The target is an S1 motif domain-containing protein from Nitrososphaerota archaea, or possibly one domain of it. The binding site spans a strand carrying Arg11 to Arg14, nearby Phe19, a helical face from Lys149 to Glu167, and a C-terminal stretch from Leu174 to Pro180.

Target sequence: MEINGYVSGIRPRRAGKTFVIEVSISTLSGESYEAVLHDPPDWLEIGSKIACKIEKIPGRQGATLVVSELKPSLSLPDIAQIELSVESVSETPDGSLMVEGRKEGGGFFSYLLRPENATIDVSDLPCRAIALKTLQLGVDQVIAIVPVKNLQIMRRAKEFIVQLKKEEESRPELEFLPGPP

The starting design is a 68-residue minibinder: RKIKFEEVDVTEDVIEEVEKKVDEDNEEAKEAIEEAKKKVGKGSFSVTAFYDEDDNILALFLFPSYRR

Structure prediction before any mutation:
């Protein structure tokens, strides 16, 4: 399956006796995919435009999505990262989230997103967040909203895993063990 | 060498055990601990922890649980 989308999430995940990156990919149509990425390139960040192939691999609790091919997307519109103050999140009857608050200029916003594209803890509100907003004239489309503190955590996690994999290349394989009892 | 890895739900007991393994100069892990304390009992959150061979915290990250 071929997907063009924006990176909206990055986190470490256990994969058997090792660890990998799980990326969240948000499309222009509002769909979201979570897939395992074994070798994240250094350029991969929240907001990156990617073109990838995703394969289903059998797993213990059903199929796992794995990125088999990844490159920068040339077909997606550019985005800007717009700072927002999120003041409220409410669920609509169809399960979407209405995310509301104030823009960095003092104007108000109201965006409707799938929950996967707006992972916001309501106990943190109000919070600073970024919106991944398309740069198209006459279009007010937001792909995802990411709290600033989550962005920082995701960046640190990706940097940590990339560093560990570089160390692994110069040393014997890392060994996964259960955490302390 | 060996790196230990775990992903566990945020509970008071888990936070207490993990906090004991954070060096005083590890500011990023201390910050993650303080954020995790705010999430106890407030929803599905998990802590992803990496340990060295001596069970000291190398890195600690707080994420929402994906079990929905």
């Amino acid at each position: 399956m071929e997907i063009n989308g924006y990176v909206s999430g990055i986190r470490p995940r256990r994969a058997g006796k090792t660890f990998v990156i799980e990326v969240s990919i948000s499309t222009l149509s509002g769909e979201s995919y979570e897939a395992v990425l074994h070798d994240p390139p250094d350029w991969l960040e929240i907001g990156s435009k990617i073109a990838c192939k995703i394969e289903k691999i059998p797993g213990r609790q059903g199929a796992t999505l794995v990125v088999s091919e990844l490159k920068p997307s040339l077909s997606l519109p550019d985005i800007a990262q717009i700072e927002l103050s999120v003041e409220s999140v409410s669920e609509t009857p169809d399960g979407s989230l209405m995310v509301e608050g104030r823009k960095e200029g003092g104007g108000f916003f109201s965006y409707l997103l799938r929950p996967e594209n707006a992972t916001i803890d309501v106990s943190d509100l109000p919070c600073r967040a970024i919106a991944l907003k398309t740069l198209q004239l006459g279009v007010d489309q937001v792909i995802a909203i990411v709290p600033v503190k989550n962005l920082q955590i995701m960046r640190r996690a990706k940097e940590f895993i990339v560093q560990l994999k570089k160390e692994e290349e110069s040393r014997p394989e890392l060994e996964f063990l259960p955490g302390p009892p | 060498r060996k790196i230990k890895f775990e992903e566990v739900d945020v509970t008071e007991d888990v936070i207490e055990e993990v906090e004991k393994k954070v060096d005083e100069d590890n500011e990023e892990a201390k910050e993650a601990i303080e954020e995790a304390k705010k999430k106890v009992g407030k929803g599905s959150f998990s802590v992803t922890a990496f340990y060295d061979e001596d069970d000291n915290i190398l890195a600690l990250f707080l994420f929402p649980s994906y079990r929905r």

Every structure and binding change here is computed, not measured. Each step makes substitutions in the template, the best binder so far, and is compared with it.

## Step 1: Positions 5 and 45

Q: Binder Phe5 rests on target Arg13, Arg14 and Phe176, and binder Phe45 on target Asp121. Do methionine in place of Phe5 and asparagine in place of Phe45 reduce binding?

A: No, predicted binding increases, and this becomes the template. Met5 keeps the arginines and trades Phe176 for Phe19, while Asn45 hydrogen-bonds to Asp121. A flexible chain and a polar partner for aspartate could both help, despite lost backbone bonds to target Glu175 and Leu177.

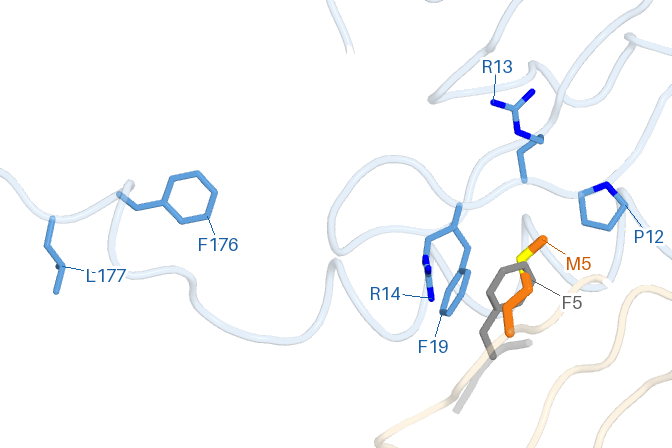
Methionine (new, orange) in place of Phe5 (old, gray), with target Arg13, Arg14, Phe19 and Phe176 (blue). These views use one predicted model apiece and draw its polar contacts as dashes; the text counts only contacts that most of the models share.

## Step 2: Positions 61 and 62

Q: Binder Phe61 lies against target Ile153, Arg156, Ala157 and Phe160, while binder Leu62 grazes Ile153. Assume leucine in place of Phe61 and isoleucine in place of Leu62. Is binding predicted to drop?

A: Yes, it is predicted to drop. Leu61 misses Phe160, the binder shifts, and its Phe50 loses target Phe19 and Ile161. Leucine may be too small to cover this helical face.

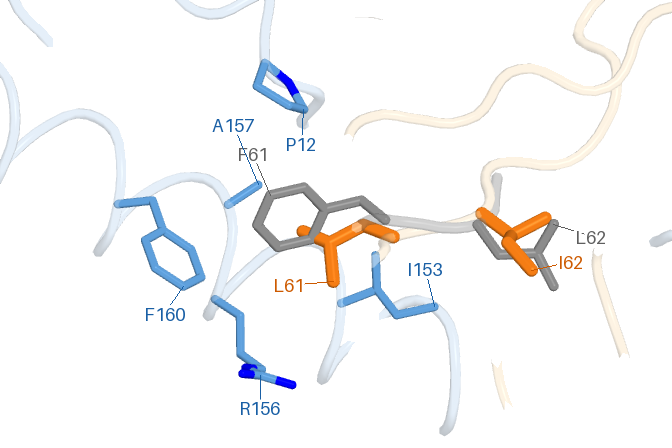
Leucine in place of Phe61 and isoleucine in place of Leu62, with target Ile153, Arg156 and Phe160.

## Step 3: Positions 28 and 61

Q: Binder Glu28 forms a salt bridge with target Arg156, which binder Phe61 also touches. Give me a call on proline in place of Glu28 and leucine in place of Phe61: keep, cut, or indifferent?

A: Cut; predicted binding is far worse, with no reliable placement of the binder. Proline removes the charge and probably disturbs the binder's second helix, compounding the loss of the ring.

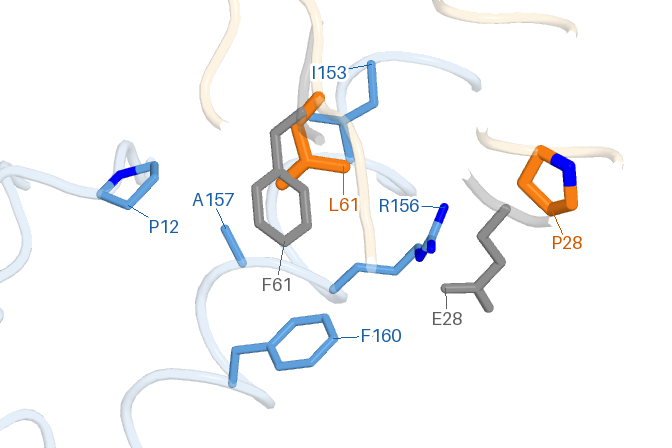
Proline in place of Glu28 and leucine in place of Phe61, with target Ile153, Arg156 and Phe160.

## Step 4: Positions 3 and 48

Q: Binder Ile3 touches target Phe19 and Leu164, and binder Thr48 sits on target Pro12. Do valine in place of Ile3 and asparagine in place of Thr48 weaken binding?

A: No, modelled binding holds about level, so the template stays. Val3 reaches the same partners, and Asn48 keeps Pro12 while hydrogen-bonding to target Arg11. The new bond brings no evident net gain.

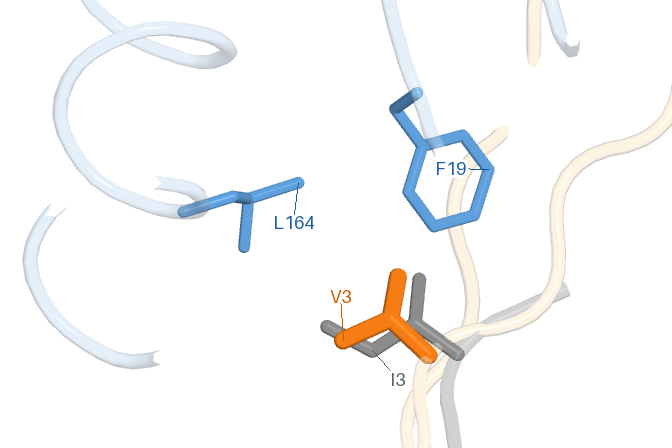
Valine in place of Ile3, with target Phe19 and Leu164.

## Step 5: Positions 5 and 48

Q: Binder Met5 meets target Arg13, Arg14 and Phe19, and binder Thr48 meets target Pro12. Suppose we introduce tyrosine in place of Met5 and serine in place of Thr48. Is binding predicted to fall?

A: Yes, the prediction falls. Tyr5 retains only Arg14, and Ser48 hardly reaches Pro12. A rigid ring may fit less well than methionine, and serine lacks threonine's methyl group for packing.

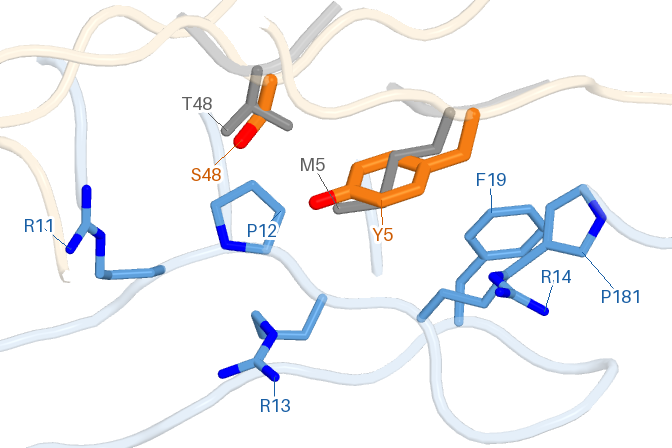
Tyrosine in place of Met5 and serine in place of Thr48, with target Pro12, Arg13, Arg14 and Phe19.

## Step 6: Positions 4 and 45

Q: Binder Lys4 has no lasting target contact, and binder Asn45 hydrogen-bonds to target Asp121. Keep, cut, or indifferent on tyrosine in place of Lys4 and histidine in place of Asn45?

A: Keep; predicted binding improves, giving a new template. Tyr4 lies across target Leu177, Gly179 and Pro180, His45 rests against Asp121, and binder Arg1 gains a backbone bond to target Glu175. Aromatic rings pack well on proline, so Tyr4 may steady the strand pairing, though either substitution could be responsible.

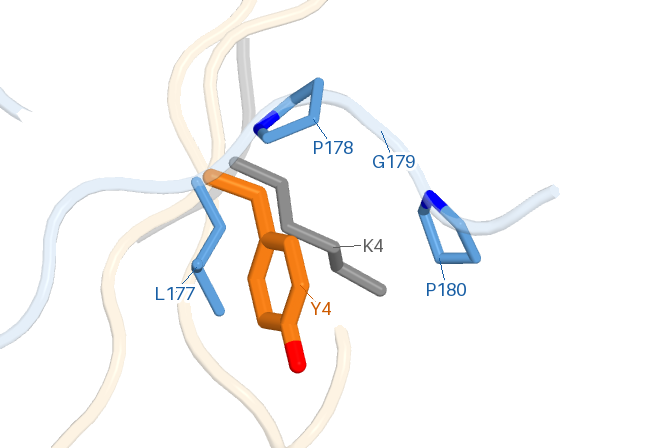
Tyrosine in place of Lys4, with target Leu177, Gly179 and Pro180.

## Step 7: Positions 51 and 63

Q: Binder Tyr51 touches target Pro180, and binder Phe63 touches target Arg11, Pro12 and Ile153. Do methionine in place of Tyr51 and tyrosine in place of Phe63 reduce binding?

A: Yes, they reduce predicted binding. Tyr63 adds a hydrogen bond to target Ile10's backbone, but Met51 leaves Pro180, and backbone bonds to target Glu175 and Leu177 disappear. The loosened strand probably outweighs the new bond.

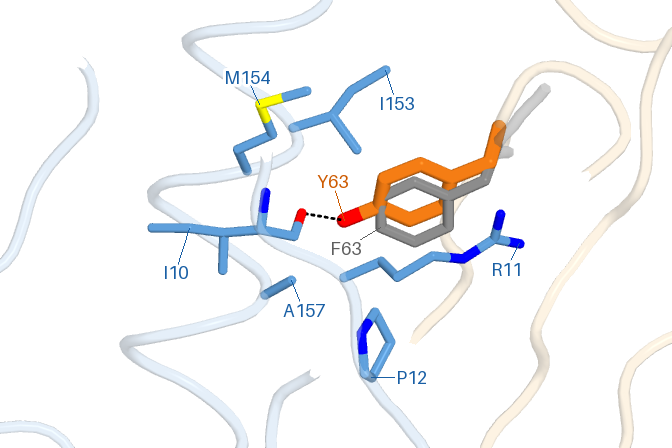
Tyrosine in place of Phe63, with target Ile10, Arg11, Pro12 and Ile153.

## Step 8: Positions 3 and 21

Q: Binder Ile3 now contacts target Phe19, Leu164, Leu174 and Phe176, with backbone bonds to Glu175 and Leu177. Binder Lys21 has no steady partner. Assume valine in place of Ile3 and arginine in place of Lys21. Is binding predicted to drop?

A: Yes, a drop is predicted. Arg21 also finds no partner, while Val3 loses Leu174, Phe176 and the backbone bonds. Valine seemed tolerated in step 4, but this template's closer strand pairing may need isoleucine's extra carbon.

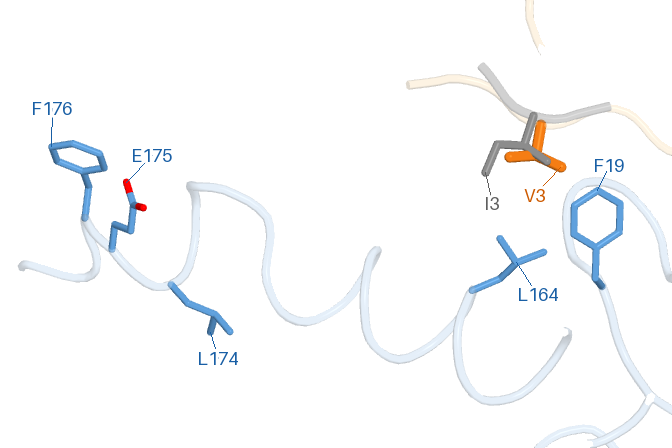
Valine in place of Ile3, with target Phe19, Leu164, Leu174 and Phe176.

## Step 9: Positions 58 and 68

Q: Binder Leu58 touches target Phe160, and binder Arg68 touches target Glu116. What's the call on isoleucine in place of Leu58 and lysine in place of Arg68?

A: Indifferent; predicted binding is essentially flat, and the template stands. Ile58 keeps Phe160, while Lys68 lets go of Glu116, suggesting that this loop contact matters little.

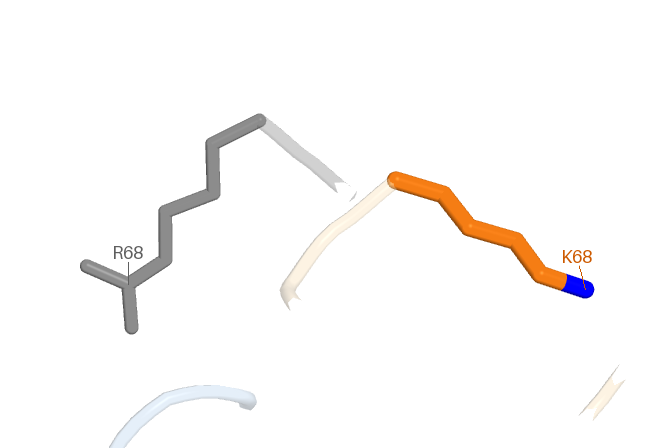
Lysine in place of Arg68, with the old binder laid onto the new pose and no target residue near enough to draw.

## Step 10: Positions 7 and 50

Q: Binder Glu7 forms salt bridges with target Arg11 and Arg13. Binder Phe50 nestles among target Pro12, Phe19, Phe160, Ile161 and Leu164. Do lysine in place of Glu7 and histidine in place of Phe50 weaken binding?

A: Yes, predicted binding falls sharply, and no dependable complex emerges. Lysine would face like charges, and histidine would bring polarity into a hydrophobic pocket. Either could be damaging.

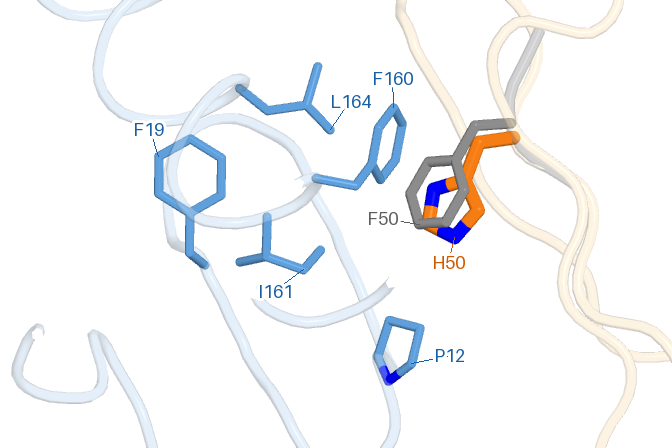
Histidine in place of Phe50, with target Pro12, Phe19, Phe160, Ile161 and Leu164.

## Step 11: Positions 3 and 50

Q: Binder Ile3 and Phe50 share target Phe19 and Leu164. With threonine in place of Ile3 and glutamate in place of Phe50, is binding predicted to drop?

A: Yes, it is predicted to drop steeply, leaving the binder's position uncertain. Burying a hydroxyl and a charge in this nonpolar patch is probably costly.

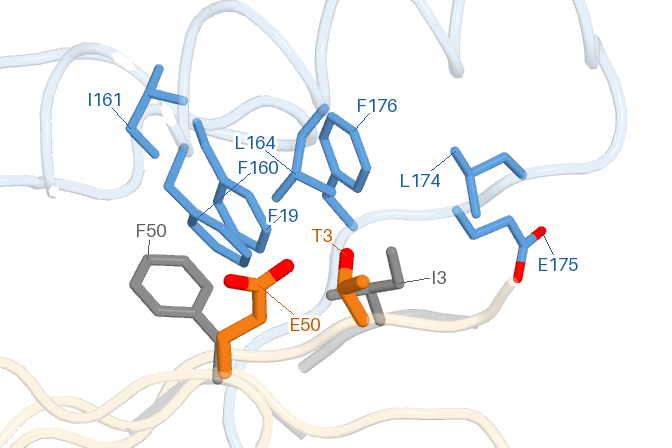
Threonine in place of Ile3 and glutamate in place of Phe50, laid onto the template's pose, with target Phe19, Phe160 and Leu164.

## Step 12: Positions 5 and 61

Q: Binder Met5 lies by target Arg13, Arg14 and Phe19, and binder Phe61 covers the target helix from Ile153 to Phe160. Keep, cut, or indifferent on tryptophan in place of Met5 and glutamate in place of Phe61?

A: Cut; expected binding is much worse, with no trustworthy pose. Tryptophan may crowd its site, and glutamate, even near target Arg156, is unlikely to replace a ring's packing.

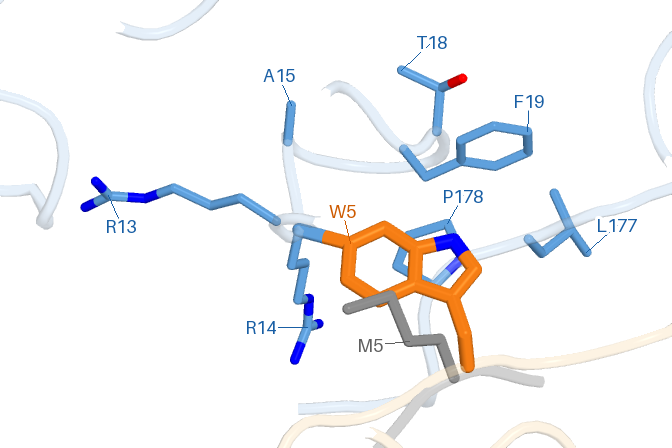
Tryptophan in place of Met5, with target Arg13, Arg14 and Phe19.

## Step 13: Positions 50 and 51

Q: Binder Phe50 fills the pocket by target Phe19 and Phe160, and binder Tyr51 meets target Pro180. Do glutamine in place of Phe50 and alanine in place of Tyr51 reduce binding?

A: Yes, predicted binding is greatly reduced, and the binder has no convincing placement. Even an uncharged polar group seems ill suited to the pocket, though losing Tyr51's ring may contribute.

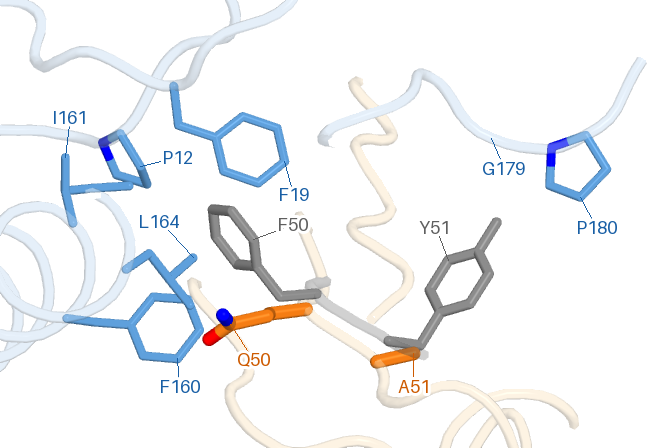
Glutamine in place of Phe50 and alanine in place of Tyr51, laid onto the template's pose, with target Phe19, Phe160 and Pro180.

## Step 14: Positions 3 and 5

Q: Binder Ile3 and Met5 both touch target Phe19 while pairing with the target's C-terminal strand. Assume tyrosine in place of Ile3 and phenylalanine in place of Met5. Is binding predicted to drop?

A: Yes, a large drop is predicted. Their backbone bonds survive and Phe5 adds target Pro12, but neither ring touches Phe19. Aliphatic chains may reach it more easily, although the contacts only partly explain so large a loss.

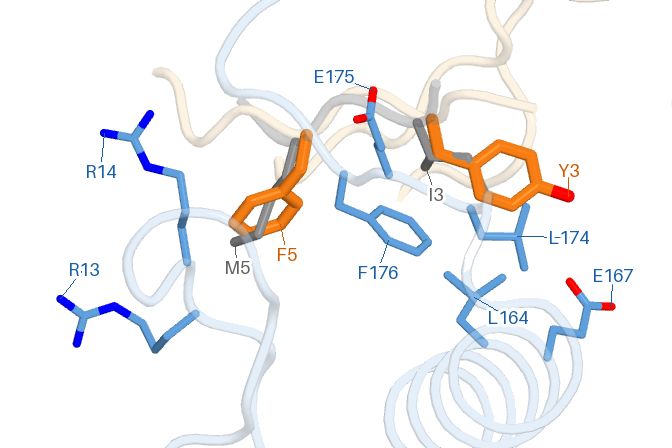
Tyrosine in place of Ile3 and phenylalanine in place of Met5, with target Arg13, Arg14, Leu164 and Phe176.

## Step 15: Positions 50 and 58

Q: Binder Phe50, in its pocket, and binder Leu58 both contact target Phe160. Give me a call on serine in place of Phe50 and valine in place of Leu58.

A: Cut; modelled binding worsens greatly. Both still touch Phe160, but Ser50 loses target Pro12, Phe19, Ile161 and Leu164. The vacated pocket is the likely cause.

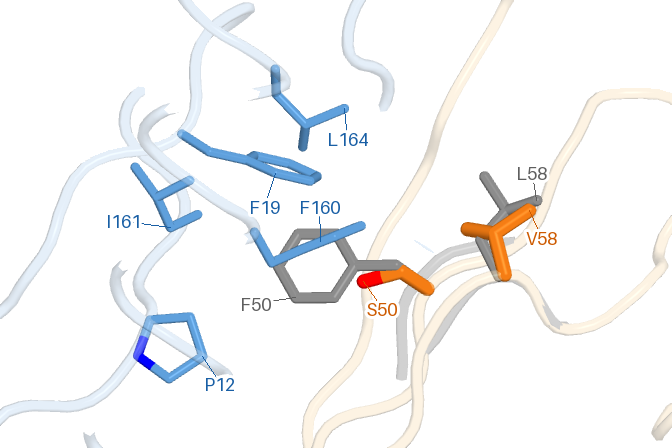
Serine in place of Phe50 and valine in place of Leu58, with target Pro12, Phe19, Phe160 and Leu164.

## Step 16: Positions 1 and 62

Q: Binder Arg1 touches target Leu174, sits near like-charged Arg171, and makes backbone bonds to Glu173 and Glu175. Binder Leu62 skims target Ile153. Do tyrosine in place of Arg1 and alanine in place of Leu62 weaken binding?

A: Yes, they weaken it in the prediction. Tyr1 packs against Arg171 but loses the Glu173 bond. Ala62 still skims Ile153, while nearby binder Pro64 loses target Arg11 and Thr119. These losses may outweigh any relief from repulsion.

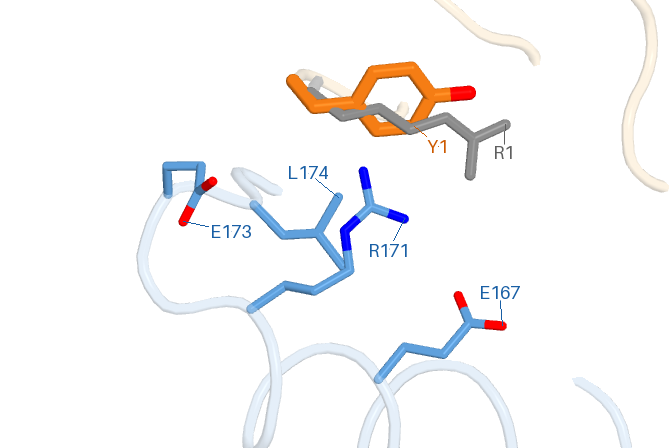
Tyrosine in place of Arg1, with target Arg171, Glu173 and Leu174.

## Step 17: Positions 1 and 50

Q: Binder Arg1 pairs with the backbone of target Glu173 and Glu175, and binder Phe50 spans the pocket from target Pro12 to Leu164. Given lysine in place of Arg1 and leucine in place of Phe50, is binding predicted to fall?

A: Yes, it is predicted to fall a long way. Lys1 loses the Glu173 bond, and Leu50 reaches only target Phe19 and Phe160. The pocket appears to need size as well as hydrophobicity.

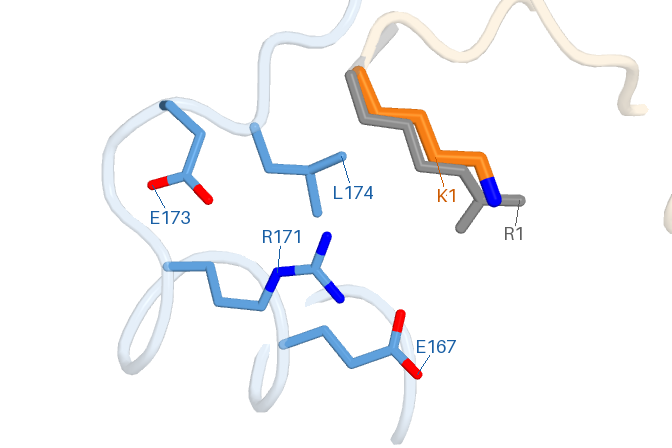
Lysine in place of Arg1, with target Arg171, Glu173 and Leu174.

## Step 18: Positions 5 and 35

Q: Binder Met5 packs against target Arg13, Arg14 and Phe19, and binder Glu35 forms a salt bridge with target Lys149. Keep, cut, or indifferent on asparagine in place of Met5 and glycine in place of Glu35?

A: Cut; predicted binding is far weaker. Asn5 keeps Phe19 and hydrogen-bonds to Arg14 but loses Arg13. Gly35 gives up the salt bridge and may destabilize its helix, so the cost could be shared.

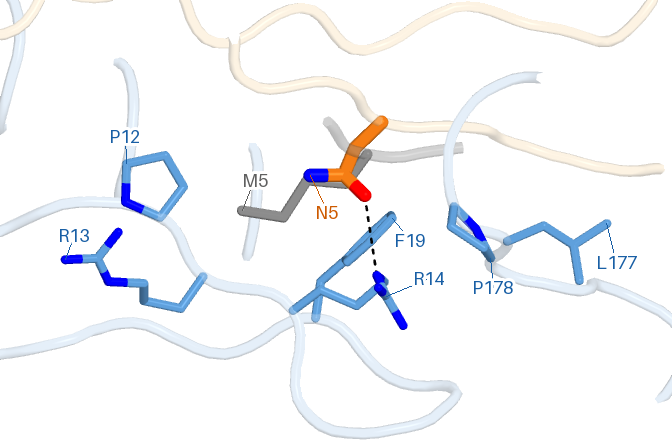
Asparagine in place of Met5, with target Arg13, Arg14 and Phe19.

## What this target wants

The best design comes from step 6, with tyrosine in place of Lys4, methionine in place of Phe5 and histidine in place of Phe45. Its interface is confidently modelled, and its predicted binding is far better than the starting design's.

Best sequence: RKIYMEEVDVTEDVIEEVEKKVDEDNEEAKEAIEEAKKKVGKGSHSVTAFYDEDDNILALFLFPSYRR

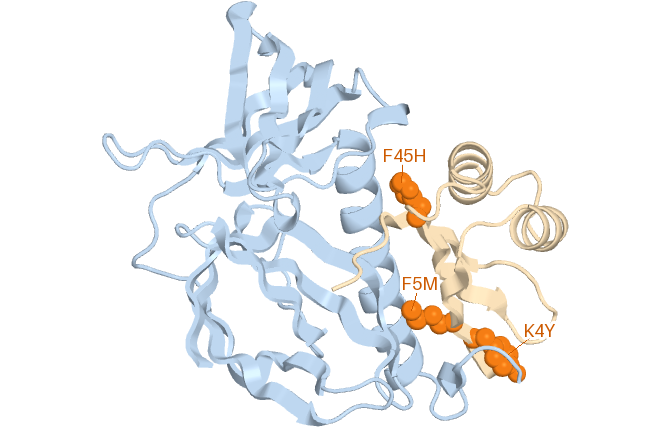
The final complex, with the target pale blue, the binder pale orange, and side chains that differ from the start as orange spheres.

Substitutions came in pairs, so each preference is an inference. The predictions favor a hydrophobic center: binder Phe50 filling the pocket around target Phe19, Phe160 and Leu164, and binder Phe61 covering the helix from Ile153 to Phe160. Every variant with a smaller or more polar residue at either position fares worse.

They also favor pairing the binder's first strand with the target's C-terminal stretch, using isoleucine at position 3, flexible, nonpolar methionine at 5, and tyrosines at 4 and 51 against target Pro180. Around the rim, the favored design sets binder Glu7, Glu28 and Glu35 opposite target Arg11, Arg156 and Lys149, and binder His45 beside target Asp121. Binder positions 58 and 68 appear to tolerate conservative changes.

The predictions argue against rings or polar groups at binder positions 3 and 5, proline or glycine in its second helix, and giving up hydrophobic packing or strand pairing for an extra hydrogen bond.